A nanobody against a Bacteroidota inorganic triphosphatase

The target, inorganic triphosphatase from Bacteroidota (possibly one domain of it): MNLIDKYGSSDKYGLRIQQGRYYSMKKEIERKFLVTGEYQSKAFAQNKIKQGYLCRSSGRTVRIRISNEKGYLTIKGASDASGMERYEWEKEIPLSEAGELMELCEPGTIDKTRYLIQNGKHLFEVDEFHGENQGLVIAEIELASKNETFILPDFIGEEVTGDRRYYNSQLTKQPFTTW

The starting nanobody: QVQLVESGGGLVQAGGSLRLSCAASGNISNVFAVGWYRQTPGSQRELVATILNVFSSSAGNTNYVDSVKGRFTISGDNAKNTVYLQMSSLKPEDTAVYYCNLLKATSGKVHFEQYWGQGTQVTVSS

Residues are numbered sequentially along each chain, not by an antibody convention. All structures and outcomes here were computed, and none was measured.

The site lay mostly on the target's strands. In one region, the target's F44, A45, L116 and L123 offered a nonpolar surface to the binder's F32 in CDR1, T50 and L52 in CDR2, and L103 and F112 in CDR3. In another, the binder's CDR3 residues S107 to H111 met the target's Y72 and the acidic E88, E90 and E142. The binder's framework and Q114 lay along the target's Q118 to K121. Each step was made on the parent, the best design up to that point, and compared with it.

Step 1. L103I and F112H were made together in CDR3. The binder's L103 had rested on the target's F44 and L123, and its F112 on L116 and L123. The predicted effect on binding was a wash, and the parent was kept. The binder moved somewhat, with I103 holding the target's F44 but not L123. H112 preserved the old ring's contacts and hydrogen-bonded to the target's E125, while the binder's K109 formed a salt bridge with E28. Polar gains may have offset lost packing, but the two mutations could not be judged separately.

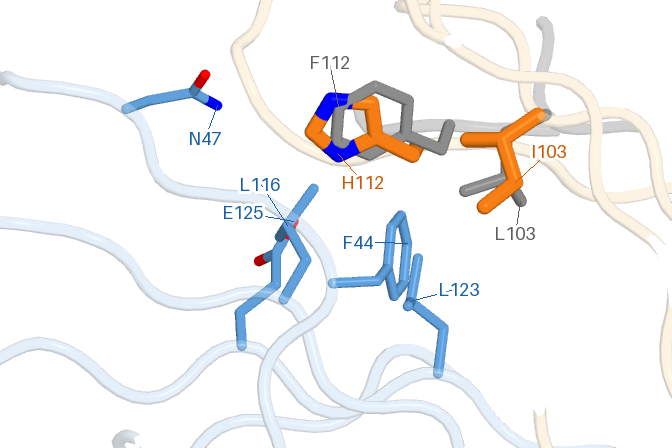
L103I and F112H near the target's F44, L116, L123 and E125, with old side chains in gray, new ones in orange and target residues in blue. Throughout, dashed lines are the polar contacts of just the one model drawn; the text counts only contacts that most of the models share.

Step 2. A105T changed a CDR3 residue that had no lasting contact with the target. If tested, this variant should come out ahead of the parent, and it became the new parent. T105 made no lasting contact either, but the binder's G108 gained a backbone-to-backbone hydrogen bond with the target's E92. Threonine branches at its beta carbon and favors an extended backbone, so it may have helped to shape the loop from a distance.

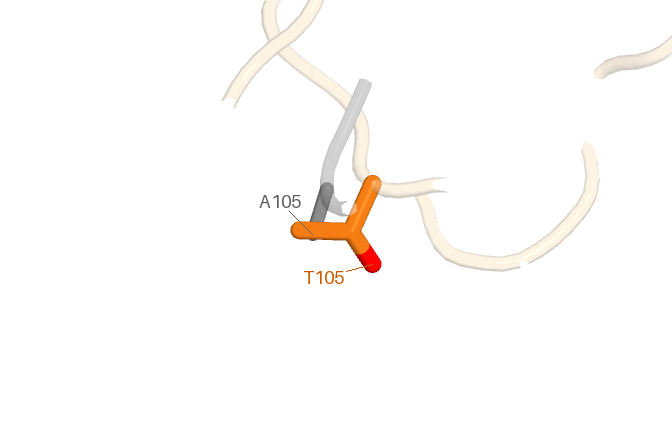
A105T, with no target residue near enough to be drawn.

Step 3. K109G removed a CDR3 side chain that had only grazed the target's S24, Y72 and E90. In this variant, predicted recognition was intact but no better, and the parent stayed. The binder's G109 backbone bonded to the target's S67, its G108 traded E92 for R65 and E90, and its F32 reached N68. Its V110 lost contact with Y72 and the backbone bond to E90. The more flexible loop seemed to have exchanged one set of interactions for another of similar worth.

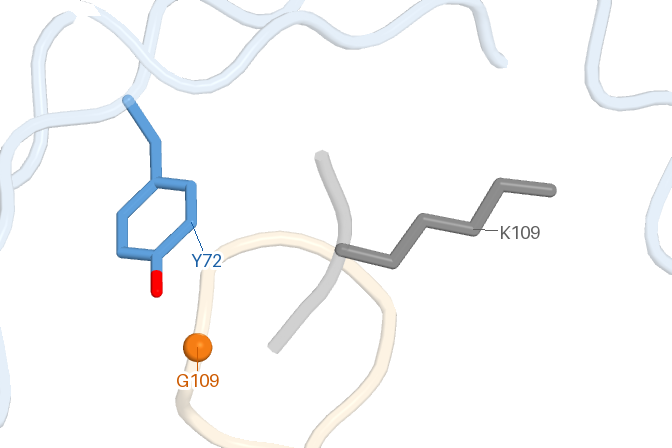
K109G near the target's Y72, with the old binder laid onto the new pose.

Step 4. L52F in CDR2 was combined with Q114D in CDR3. The binder's L52 had lain against the target's A45, and its Q114 had hydrogen-bonded to Q118 and the backbone of K121. The prediction was a severe impairment, and the pair was discarded. The variant could not be placed reliably on the target, so there were no contacts to interpret. Aspartate is shorter than glutamine and lacks its hydrogen-bond donor, while phenylalanine needs more room than leucine. Either change might have contributed.

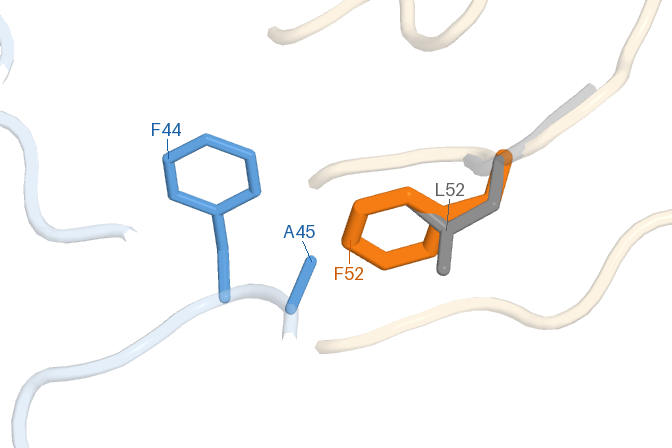
L52F near the target's F44 and A45, with the variant laid onto the earlier design's pose.

Step 5. N30H and F32I both altered CDR1. The binder's N30 had brushed the target's K70, and its F32 had covered A45 and L116. This variant would be expected to fall behind the parent, and it was dropped. H30 remained marginal and I32 made no lasting contact, although the binder's A33 met the target's F44 and its F112 met E125. The shorter reach of isoleucine was a plausible cause, but a contribution from N30H could not be excluded.

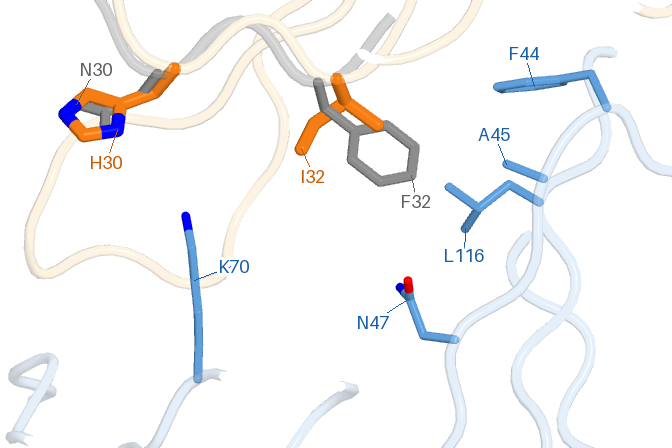
N30H and F32I near the target's F44, A45, N47, K70 and L116.

Step 6. L52F was made alone, replacing the CDR2 leucine beside the target's A45. Modelled recognition was poorer, and the parent was retained. F52 touched the target's F44 as well as A45, but the binder's T50 lost its own contact with F44. New hydrogen bonds from the binder's framework Q44 and W116 to the target backbone at G120 and K121 did not compensate. The ring may have crowded its neighbor. The loss was smaller than in step 4, suggesting that Q114D had added to the damage there.

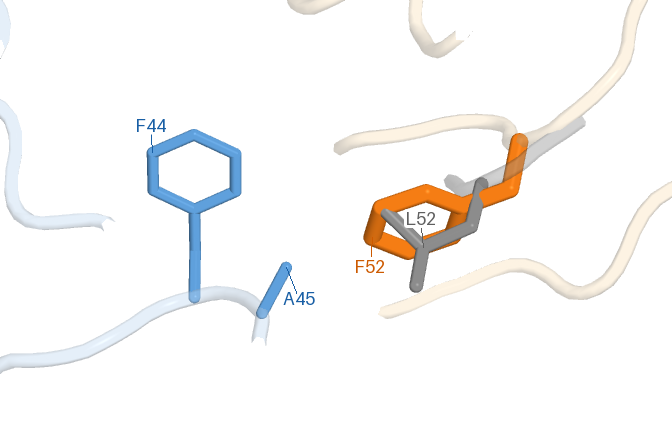
L52F near the target's F44 and A45.

Step 7. L103G deleted the CDR3 side chain that spanned the target's F44 and L123. A large loss of binding was the probable result, and the mutation was rejected. G103 had no stable contact, and the binder slid. Its framework Y37 bonded to the target's Q118, its L47 met F44 and its S107 bonded to E90, but contacts with I151, K121 and the E92 backbone were lost. Glycine probably left a gap in the nonpolar interface and also loosened the loop.

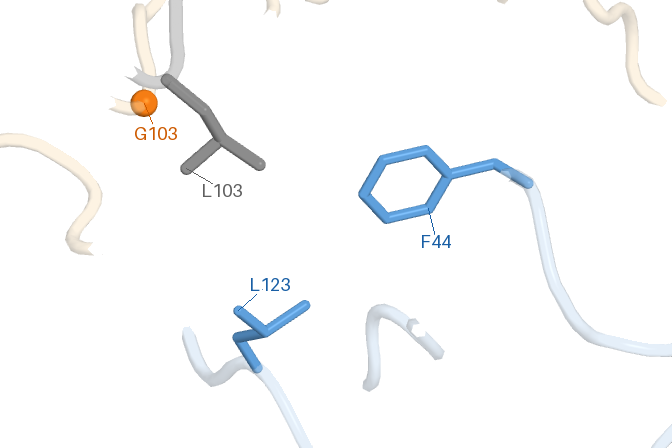
L103G near the target's F44 and L123.

Step 8. F32Y added a hydroxyl to the CDR1 ring that lay over the target's A45 and L116. In an experiment, it should come out level with the parent, so it was not carried forward. Y32 kept both contacts and hydrogen-bonded to the target's N47. A polar group must give up water to form such a bond, which may explain the lack of net gain.

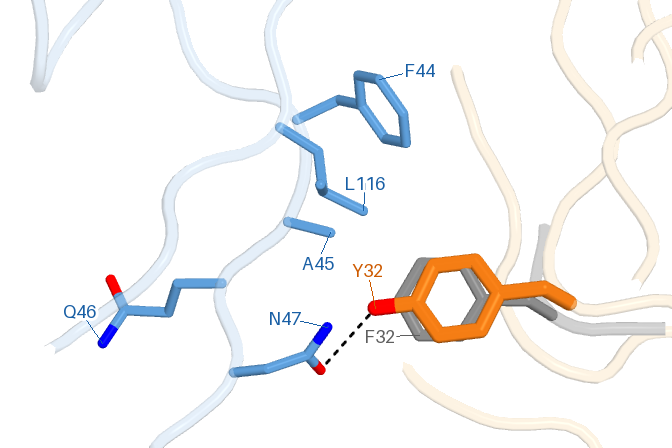
F32Y near the target's F44, A45, Q46, N47 and L116.

Step 9. L52K put a charged side chain in place of the CDR2 leucine that touched the target's A45. Predicted recognition was weaker, and the parent stood. K52 made only glancing contact with A45. An alanine methyl offers nothing to an ammonium group, so a nonpolar contact was apparently surrendered without return.

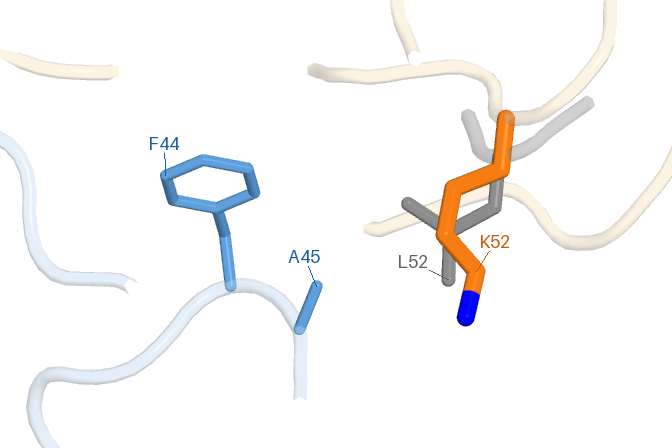
L52K near the target's F44 and A45.

Step 10. L103M exchanged the CDR3 leucine on the target's F44 and L123 for an unbranched side chain. The computed outcome was essentially a tie, and leucine was kept. M103 touched the same target residues. Methionine is nonpolar and close to leucine in volume, so it probably filled the space equally well.

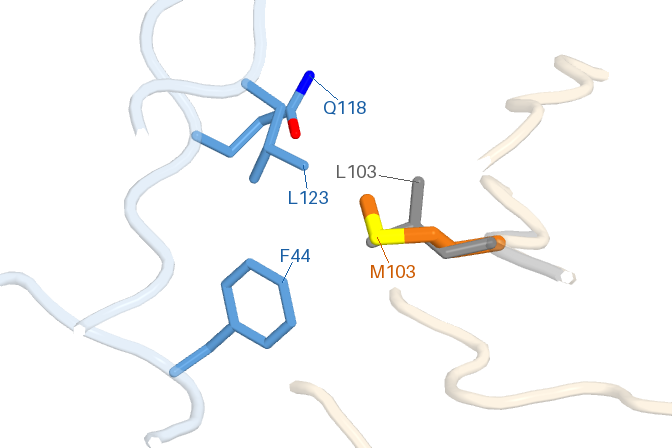
L103M near the target's F44, Q118 and L123.

Step 11. L52W placed the largest aromatic side chain at the CDR2 position facing the target's A45. This variant would be expected to trail the parent, and it was set aside. W52 lay against the target's A45 and Q46, but the binder adopted a different orientation. Taken with phenylalanine and lysine, this suggested that the position suited a compact, nonpolar side chain.

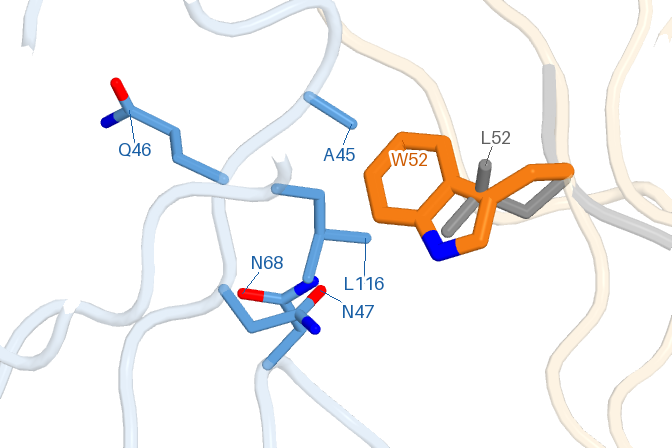
L52W near the target's A45, Q46, N47, N68 and L116, with the old binder laid onto the new pose.

Step 12. F32Y in CDR1 was paired with T50F in CDR2. The binder's F32 had contacted the target's A45 and L116, and its T50 had contacted F44. Modelled recognition was much poorer, and neither mutation was kept. Y32 behaved as in step 8, and F50 still touched the target's F44, but the binder was displaced. Its Q44 gained a bond to the G120 backbone, while its L52 left A45, its V110 left Y72 and its G108 lost the bond to E92. Since F32Y alone had been neutral, the bulk of F50 was the likely cause.

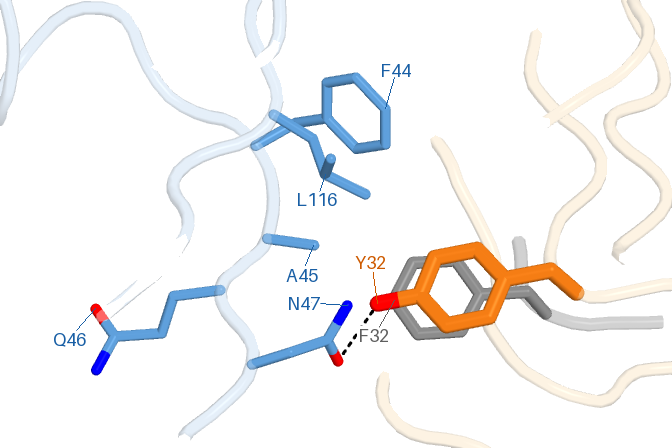
F32Y near the target's F44, A45, Q46, N47 and L116.

Step 13. F32L replaced the CDR1 ring on the target's A45 and L116 with a smaller aliphatic group. The forecast was impaired binding, and the parent was unchanged. L32 scarcely reached L116. In CDR3, the binder's V110 gained the target's E88 but lost Y72, and the hydrogen bonds from G108 to E92 and H111 to E88 disappeared. Like isoleucine, leucine seemed too short for this position, despite being nonpolar.

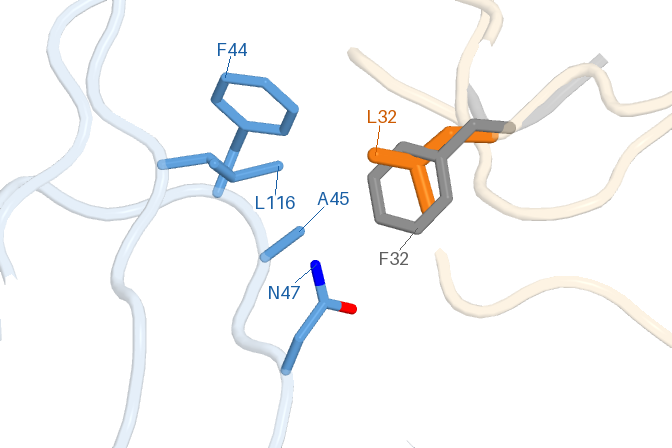
F32L near the target's F44, A45, N47 and L116.

Step 14. L103P and V110F were combined in CDR3. The binder's L103 had rested on the target's F44 and L123, while its V110 had lain against Y72 and E90, with a backbone hydrogen bond to E90. If tested, the pair should finish far behind the parent, and it was discarded. No credible binding arrangement emerged. Proline restricts the backbone and removes an amide hydrogen, and phenylalanine is much larger than valine, but the loss could not be assigned to either.

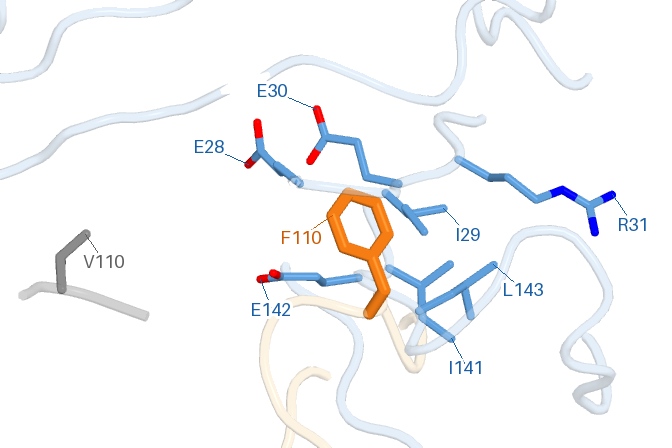
V110F near the target's E28 to R31 and I141 to L143, with the variant laid onto the earlier design's pose.

Step 15. L103W enlarged the CDR3 side chain that contacted the target's F44 and L123. Predicted recognition was far poorer, and leucine stayed. W103 kept those contacts and added the target's Q118, but the binder moved. As in step 7, its Y37 bonded to Q118 and its L47 met F44. Meanwhile its F32 left A45, and its Q44 left G120 and I151. Too much volume here appeared to unseat the binder, just as too little had.

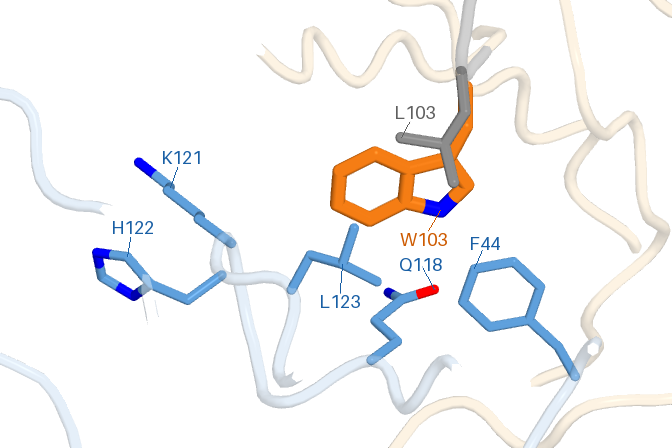
L103W near the target's F44, Q118, K121, H122 and L123.

Step 16. V110T swapped a methyl for a hydroxyl in the CDR3 residue that lay against the target's Y72 and E90 and bonded to E90 through its backbone. This was a probable improvement in binding, and the variant became the parent. T110 preserved those interactions and added a side-chain hydrogen bond to E90, while the binder's K109 bonded to the E90 backbone. Threonine has nearly the shape of valine, so it likely gave the carboxylate a partner without disturbing the fit.

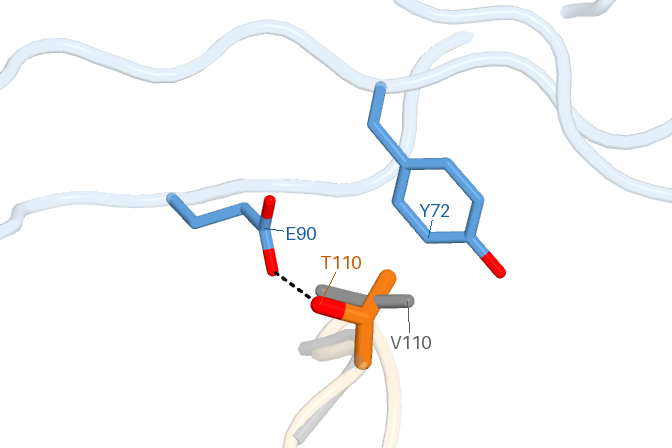
V110T near the target's Y72 and E90.

Step 17. F32R in CDR1 was combined with F112Y in CDR3. The binder's F32 had covered the target's A45 and L116, and its F112 had covered L116 and L123. The variant would be expected to outperform the parent, and both mutations were kept. R32 gave up the nonpolar contacts and hydrogen-bonded to the target's N47 and the backbone of Q46. Y112 retained its packing and also bonded to N47, and the binder's A33 met F44. Arginine probably had the reach that leucine and isoleucine lacked, although neither mutation was tried alone and the credit could not be divided.

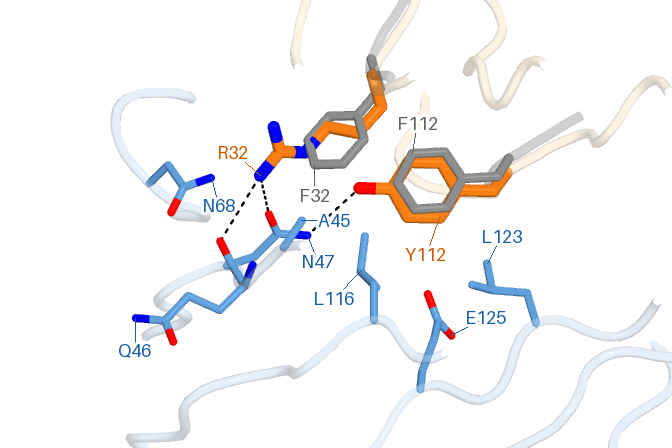
F32R and F112Y near the target's A45, Q46, N47, N68, L116, L123 and E125.

The best design overall carried F32R, A105T, V110T and F112Y. It was predicted to bind far better than the starting nanobody, and its interface was modelled with confidence.

The final sequence: QVQLVESGGGLVQAGGSLRLSCAASGNISNVRAVGWYRQTPGSQRELVATILNVFSSSAGNTNYVDSVKGRFTISGDNAKNTVYLQMSSLKPEDTAVYYCNLLKTTSGKTHYEQYWGQGTQVTVSS

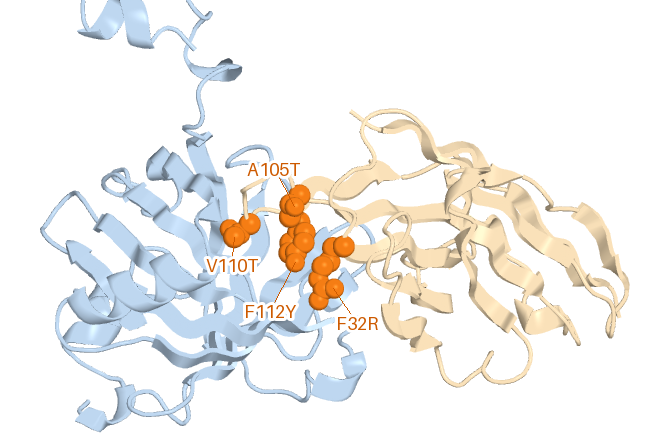
The final complex, with the target in pale blue, the binder in pale orange and the side chains that differ from the start as orange spheres.

Over the target's nonpolar patch, the predictions favored a close match in size. Binder position 103 needed a medium nonpolar side chain, leucine or methionine, against the target's F44 and L123. Position 52 did best with leucine beside the target's A45, and position 50 appeared to need something small, such as threonine. Position 32 needed reach, either from an aromatic ring or, alongside Y112, from arginine. Position 112 held a ring on the target's L116 and L123 in every form tried.

Around that patch, the predictions favored hydrogen-bonding groups that preserved the fit: the binder's T110 at the target's E90, and R32 and Y112 together at N47. Threonine was preferred to alanine at binder position 105, apparently for loop shape, whereas the K109 side chain was dispensable. The final interface also retained the binder's H111 at the target's E88 and E142, and its Q114 at Q118 and K121. The changes to avoid were large rings at binder positions 50, 52 and 103, lysine at 52, glycine at 103, short aliphatic residues at 32 and probably aspartate at 114. L103P and V110F were disfavored as a pair.